# Substitutions in a minibinder against an Asp23/Gls24 family protein

A tryptophan on a β-strand marks the site studied here on an Asp23/Gls24 family envelope stress response protein from Corynebacterium. All structures are models, and all effects on binding are computed from them rather than measured.

Target sequence: MALRITEKAVSRIVAVAAASVPGTTELGRSLERIAGRSYPRYDVVVDDAAGTCSIEAFIAVVWPSPVTAVAEAVRTTIAHSVEDMTGLTVTRVNVVVGPVVNGRPVTAGLVAAHPTHPSLRPVTTPAPVRLRPVTVGRRRVR

Starting binder: ESDIEKIEVYKKKSDGTWELIYSSKKGFLGLPFNDKNILLKVTDKDGDEWIQRPDKPDFEKIQ

Folding the sequences together gives this model.
């Protein structure tokens, strides 16, 4: 069996990660948006030999919201989710904000409270003492 | 909030001043947000102006 992470598999992870961030929204092919593209959308390139990937995400964001904080949270959440779920090294996540559209207001506090790591299901049995990450804030570097 | 009339993007230069780098009258940015030195200014259809600074990420109405 070839142990290969497909670009489609990474794209699904990216889609879930991006959609989890408060302030992102989906724009389809409604009549109001016919001239625009569908959002979100993603370009993913996997280098199997190097075990790396490069990601570009094109998102729609609600207004009012902290647009730059939303984009940063999307970038970070994508990088962490892909690395945690696939083991690939993410060399680049570029987030492009396309449409900014009216929606339910989102505050910076809500975005800041968003976890940027994929949520593992809580262990329902008593666990040994969990070791905390030693170097918080360095996990998305490669 | 009123619909967006215009979005303007400013980038902080090395000398600390702000330079307008992008303007759109369609509520569309189209810019990568990899740079934390970005300021956004939104003019809504009521003519009110709103600013989002990098150190104050929520939009604030300009008086």
């Amino acid at each position: 069996m070839a142990l290969r992470i497909t670009e489609k598999a990474v794209s699904r992870i990216v889609a879930v990660a991006a959609a989890s961030v408060p302030g992102t929204t989906e724009l389809g092919r409604s009549l109001e948006r016919i001239a625009g593209r569908s959002y979100p959308r993603y370009d993913v390139v996997v280098d199997d030999a190097a075990g790396t990937c490069s990601i570009e995400a094109f998102i729609a964001v609600v207004w009012p919201s902290p647009v730059t904080a939303v984009a940063e949270a999307v970038r970070t959440t994508i990088a962490h989710s892909v690395e945690d779920m696939t083991g690939l090294t993410v060399t680049r996540v570029n987030v492009v904000v396309g449409p900014v559209v009216n929606g339910r207001p989102v505050t910076a506090g809500l975005v800041a409270a968003h976890p940027t790591h994929p949520s593992l299901r809580p262990v329902t049995t008593p666990a040994p003492v969990r070791l905390r990450p030693v170097t918080v804030g360095r996990r998305r570097v490669r | 909030e009123s619909d967006i009339e215009k979005i303007e993007v400013y980038k902080k230069k090395s000398d600390g001043t702000w330079e307008l780098i992008y303007s759109s009258k369609k509520g569309f940015l189209g810019l990568p947000f990899n740079d934390k030195n970005i300021l956004l200014k939104v003019t809504d259809k009521d003519g009110d102006e709103w600013i989002q600074r990098p150190d104050k990420p929520d939009f604030e109405k300009i008086q």

Target W63 contacts binder I4, V42, W50 and F59. Binder residues 27 to 33 run along target V95 to V100, joined by backbone hydrogen bonds, while binder F33 and L40 rest against the target helix beginning at V67. Each variant is compared with its parent, the best design up to that point.

(1) With D to E at position 3 and L to V at position 40, predicted binding is weaker. In the parent, D3 hydrogen-bonds to target N102 and L40 contacts target V67. Altered side-chain reach could disturb either contact, but the variant has no reliable binding model.

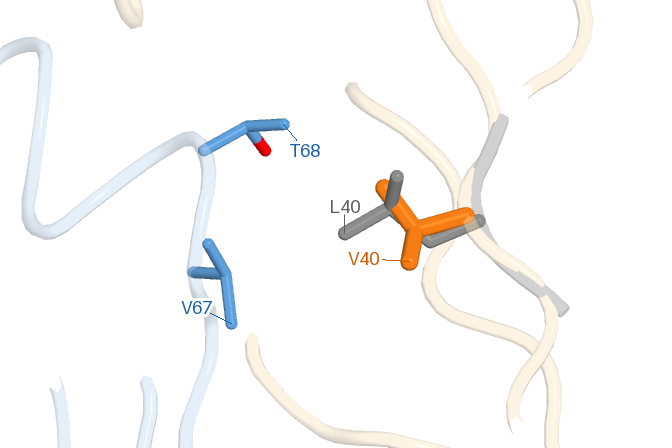
L to V at position 40 near target V67 and T68, overlaid on the parent's pose, with the old side chain gray, the new one orange and target residues blue. These views use one predicted model apiece and draw its polar contacts as dashes; the text counts only contacts that most of the models share.

(2) Substituting G to Y at position 30 and D to Y at position 44 is expected to reduce affinity. Binder G30 pairs with the backbone of target V97, whereas D44 has no consistent target partner. The variant's placement is uncertain, leaving the cause open.

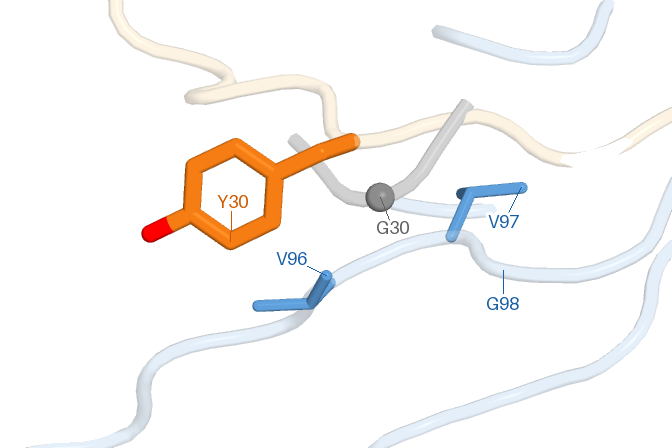
G to Y at position 30, beside target V96, V97 and G98.

(3) For L to I at position 31 and D to Y at position 58, the predicted effect is negative. Binder L31 pairs with target V97, and binder D58 hydrogen-bonds to the backbone of target A108. Tyrosine may be too long for the latter bond, though no dependable pose shows this.

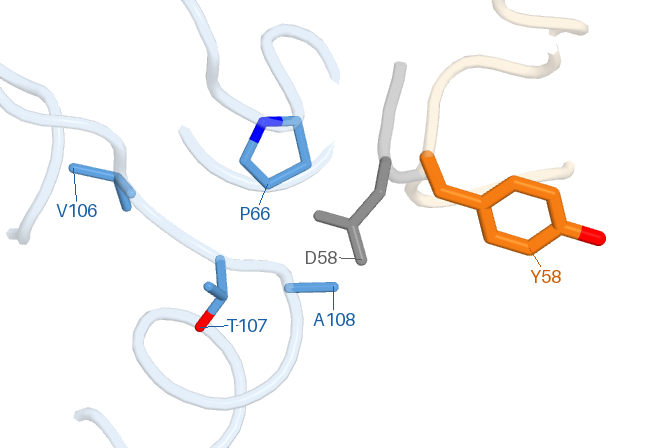
D to Y at position 58, near target P66, V106, T107 and A108.

(4) With G to H at position 30, L to Y at position 31 and T to I at position 43, computed binding goes up sharply. Binder H30 and Y31 retain backbone bonds to target V97, and H30 also bonds to target G98. Binder position 43 still lacks steady contact, and binder F59 loses target V67. Extended strand pairing may explain the gain, although no substitution is isolated. This variant becomes the parent.

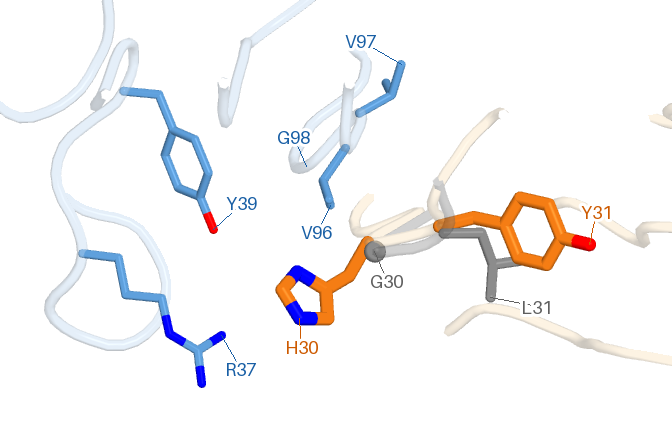
G to H at position 30 and L to Y at position 31, with target R37, Y39 and V96 to G98.

(5) Changing D to A at position 3 and I to S at position 7 weakens predicted binding. The binder adopts a different pose, in which A3 contacts target W63, V101 and N102 and bonds to the V100 backbone. These gains apparently do not offset the lost hydrogen bonding to N102 and the lost packing of binder I7 against V100.

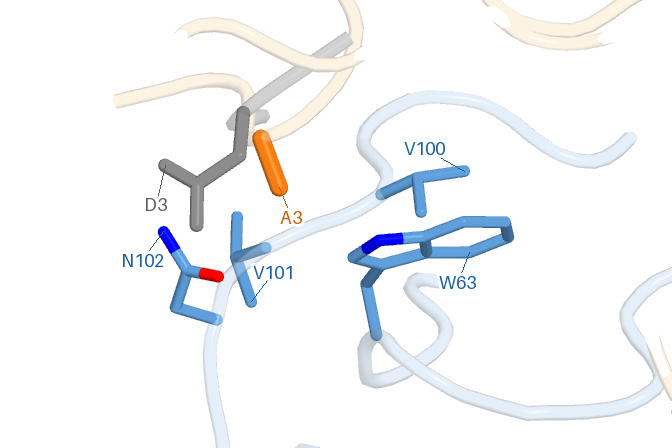
D to A at position 3 near target W63 and V100 to N102, with the parent overlaid on the new pose.

(6) Together, F to E at position 28 and Q to S at position 52 are expected to enhance affinity greatly. Binder position 28 only grazes target G98 and P99 before and after, so a polar residue may suit it better. Binder Q52 contacts target P66 and hydrogen-bonds to T68, whereas serine merely brushes T68. Binder P57 now reaches target P66 and A69, perhaps because serine leaves room. Both substitutions are carried forward.

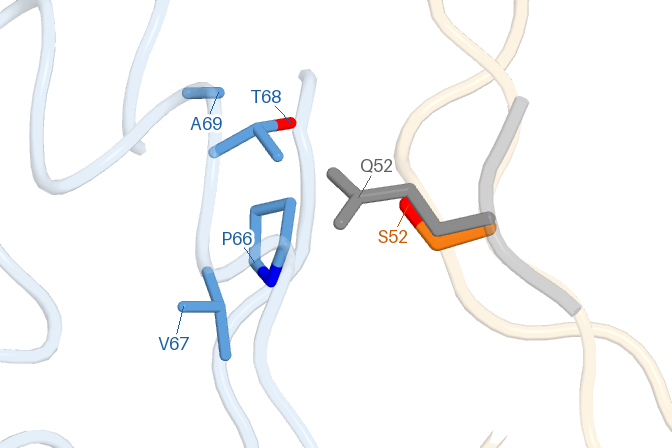
Q to S at position 52, beside target P66 to A69.

(7) After E to K at position 28 and F to Y at position 59, predicted binding is much weaker. Binder K28 reverses the charge but remains peripheral. Binder Y59 adds target P64 and P66 to its contacts, yet binder P57 loses P66 and A69, and binder F33 loses V67. The added hydroxyl may displace neighboring packing.

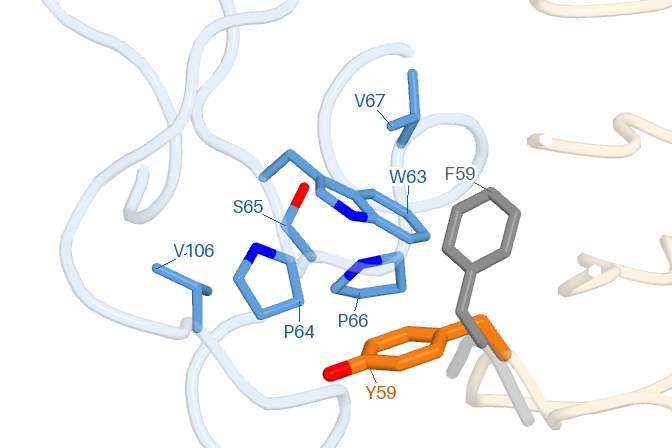
F to Y at position 59, with target W63 to V67 and V106.

(8) Computed binding is essentially unchanged by I to L at position 4 and I to N at position 38. Binder L4 preserves the hydrophobic contact with target W63 and V100, and position 38 still only skims target T68. Binder residues 1 to 3 gain hydrogen bonds to target V100 and N102 without evident benefit. The parent is retained.

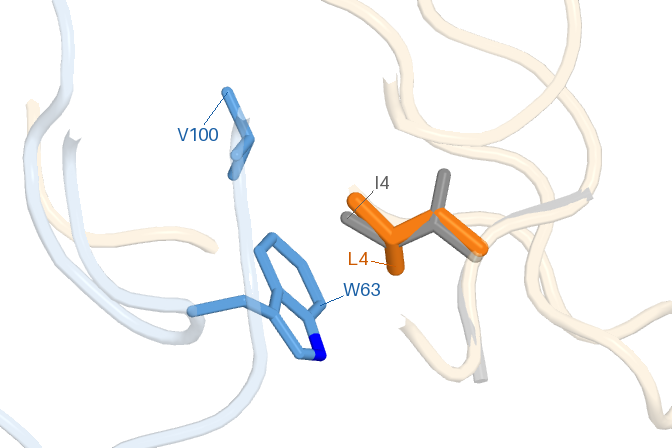
I to L at position 4, beside target W63 and V100.

(9) Combining G to F at position 27, L to F at position 40 and D to N at position 58 has a strongly negative predicted effect. In the parent, G27 bonds to the target V100 backbone, L40 lies against target V67 and T68, and D58 bonds to target A108. Crowding or loss of charge could contribute, but the complex cannot be modelled reliably.

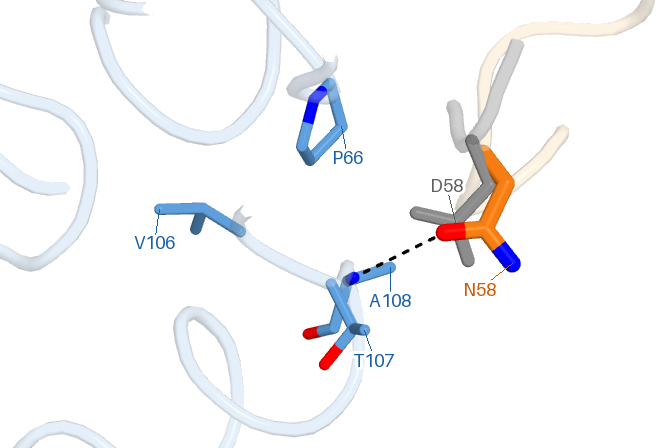
D to N at position 58, near target P66 and V106 to A108.

(10) With F to E at position 33 and L to M at position 40, computed binding goes down steeply. The parent's F33 sits among target V67, T68, A71 and V97, where helix meets strand. A carboxylate probably fits poorly in this largely nonpolar patch, although the variant's pose is unresolved.

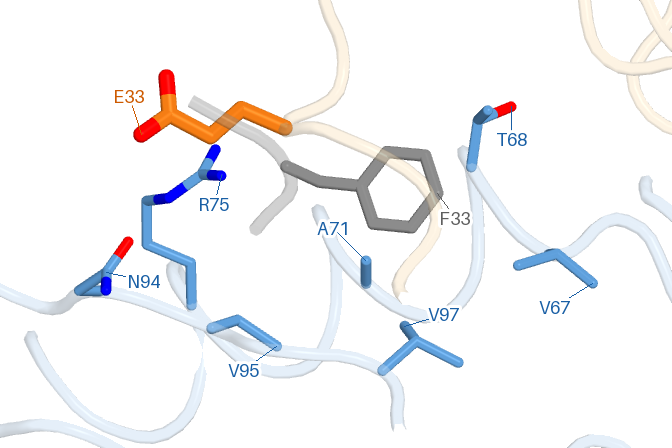
F to E at position 33, overlaid on the parent's pose, near target V67, T68, A71, R75 and V97.

(11) The substitutions L to G at position 29, P to K at position 32 and F to V at position 59 are expected to reduce affinity greatly. Binder L29 covers target V97 and V100, binder F59 meets target W63 and S65, and binder P32 is marginal. No clear pose emerges, but lost hydrophobic surface is a plausible cause.

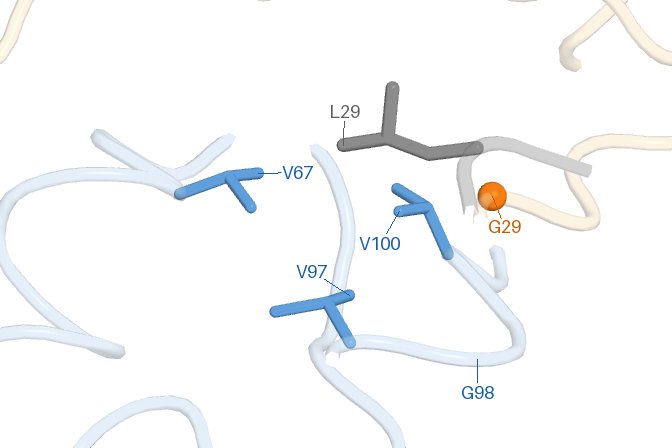
L to G at position 29, with target V67, V97, G98 and V100.

(12) Predicted binding is far weaker with L to V at position 40 and D to L at position 58. The shorter V40 keeps target T68 but loses V67. Binder L58, lacking a polar side chain, loses the bond to target A108 and scarcely contacts it. Binder P57 also leaves target P66, and a new bond from binder S52 to target T68 apparently cannot compensate.

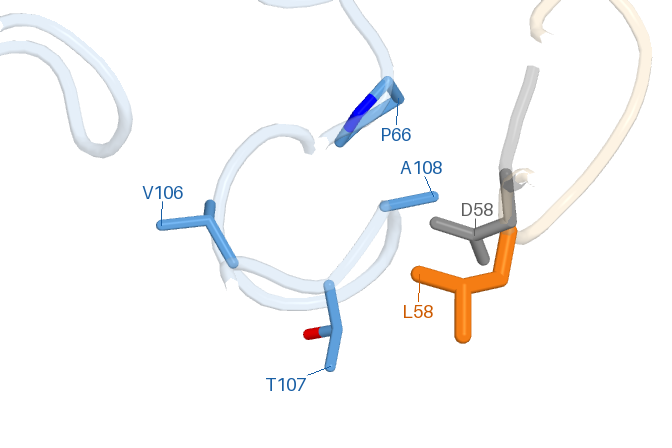
D to L at position 58, beside target P66 and V106 to A108.

(13) For I to F at position 7 and Y to F at position 31, the predicted effect is strongly negative. The variant cannot be placed with confidence. A ring may fit poorly where binder I7 meets target V100. Binder Y31 bonds to target V97 through its backbone, so the contacts reveal no role for its hydroxyl.

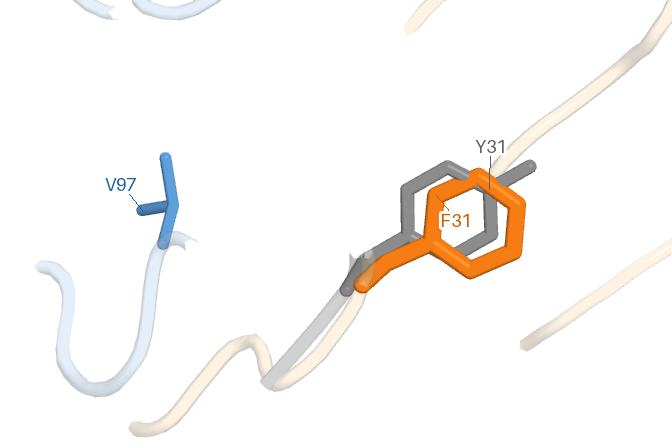
Y to F at position 31, overlaid on the parent's pose beside target V97.

(14) Computed binding drops markedly with L to F at position 29, Y to L at position 31 and V to I at position 42. The parent residues meet target V97, V100 and W63 between them. All the replacements are hydrophobic, suggesting that shape matters too, but there is no trustworthy pose to confirm this.

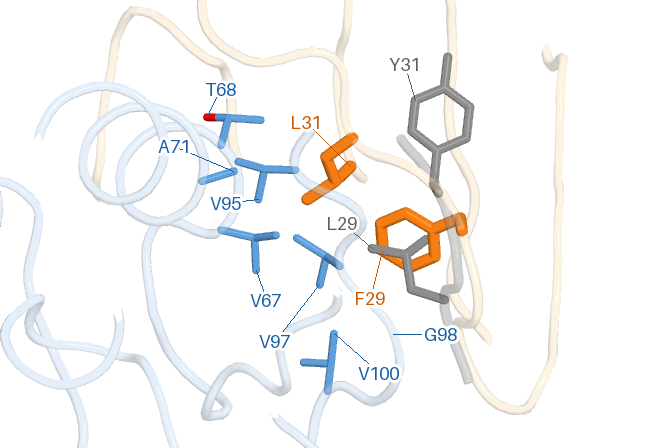
L to F at position 29 and Y to L at position 31, overlaid on the parent's pose near target V67, T68, V97 and V100.

(15) With D to T at position 3, Y to H at position 31 and F to A at position 33, predicted binding is much weaker. Alanine removes the ring that bridges the target helix and V97, while threonine may miss target N102. The binding geometry is uncertain, and the effects cannot be separated.

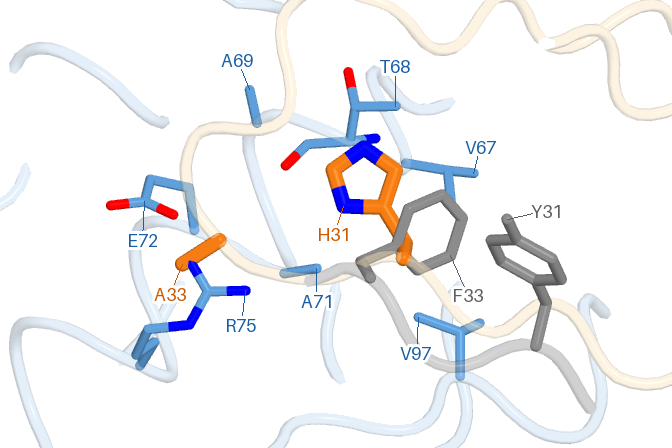
F to A at position 33 and Y to H at position 31, overlaid on the parent's pose near target V67, T68, A71 and V97.

(16) Pairing F to Q at position 33 with I to Y at position 38 is expected to reduce affinity substantially. Binder Q33 only brushes target R75, N94 and V95, and binder Y38 stays marginal. Although binder Y31 gains target T68, binder L29 loses V100 and binder H30 loses its backbone bonds to V97 and G98. The F33 ring may therefore help hold the strands together.

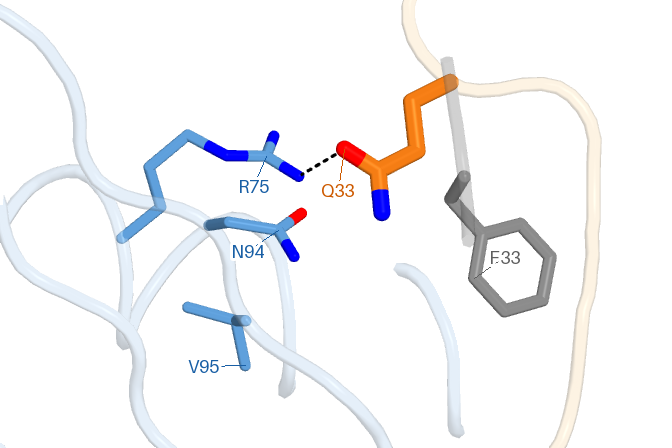
F to Q at position 33 near target R75, N94 and V95, with the parent overlaid on the new pose.

(17) After W to V at position 50, P to Y at position 57 and D to Y at position 58, computed binding goes down sharply. The pose shifts, and target W63 keeps contact with binder V50 but loses binder F59. Both tyrosines only graze target A108, and the hydrogen bond there disappears, suggesting that compact residues suit this loop.

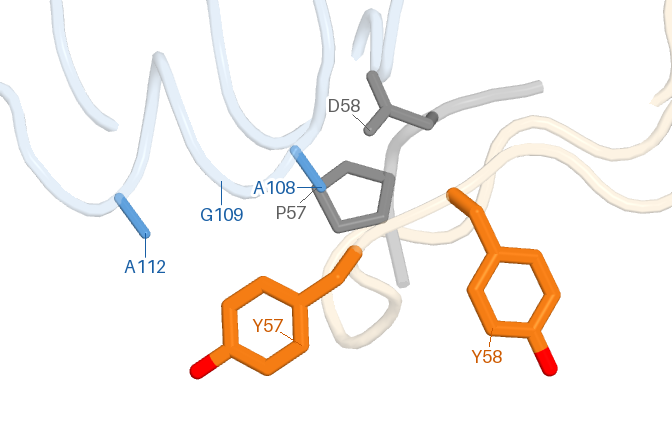
P to Y at position 57 and D to Y at position 58 near target A108, G109 and A112, with the parent overlaid on the new pose.

Variant 6 is the best design overall, with much stronger predicted binding than the start. It carries F to E at position 28, G to H at 30, L to Y at 31, T to I at 43 and Q to S at 52.

Final binder: ESDIEKIEVYKKKSDGTWELIYSSKKGELHYPFNDKNILLKVIDKDGDEWISRPDKPDFEKIQ

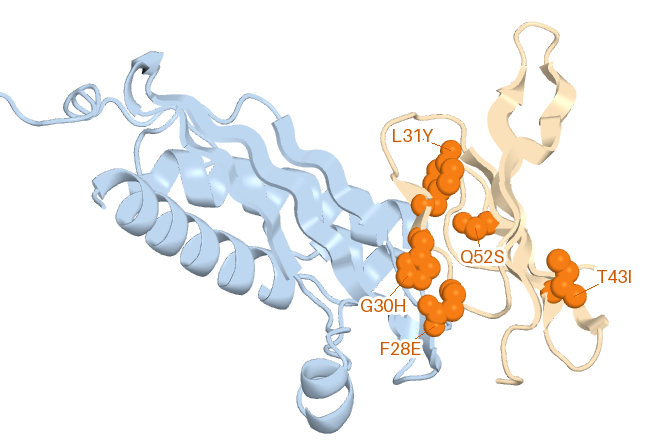
The final complex, with the target pale blue, the binder pale orange and side chains that differ from the start as orange spheres.

The predictions favor a binder that pairs its backbone with target V95 to V100, supported by leucine at binder positions 29 and 40 and phenylalanine at 33. Hydrophobic binder residues I4, I7, V42, W50 and F59 cover target W63 and V100. Binder D3 and D58 supply hydrogen bonds to target N102 and A108, and compact P57 fits against target P66 and A69. The favored substitutions come in groups, so their credit is shared: H30 and Y31 with I43, and acidic E28 with small S52. Although also changed only in combination, the features the predictions argue against are small or polar residues at 33, replacement of leucine at 29 or 40, and loss of aspartate at 58.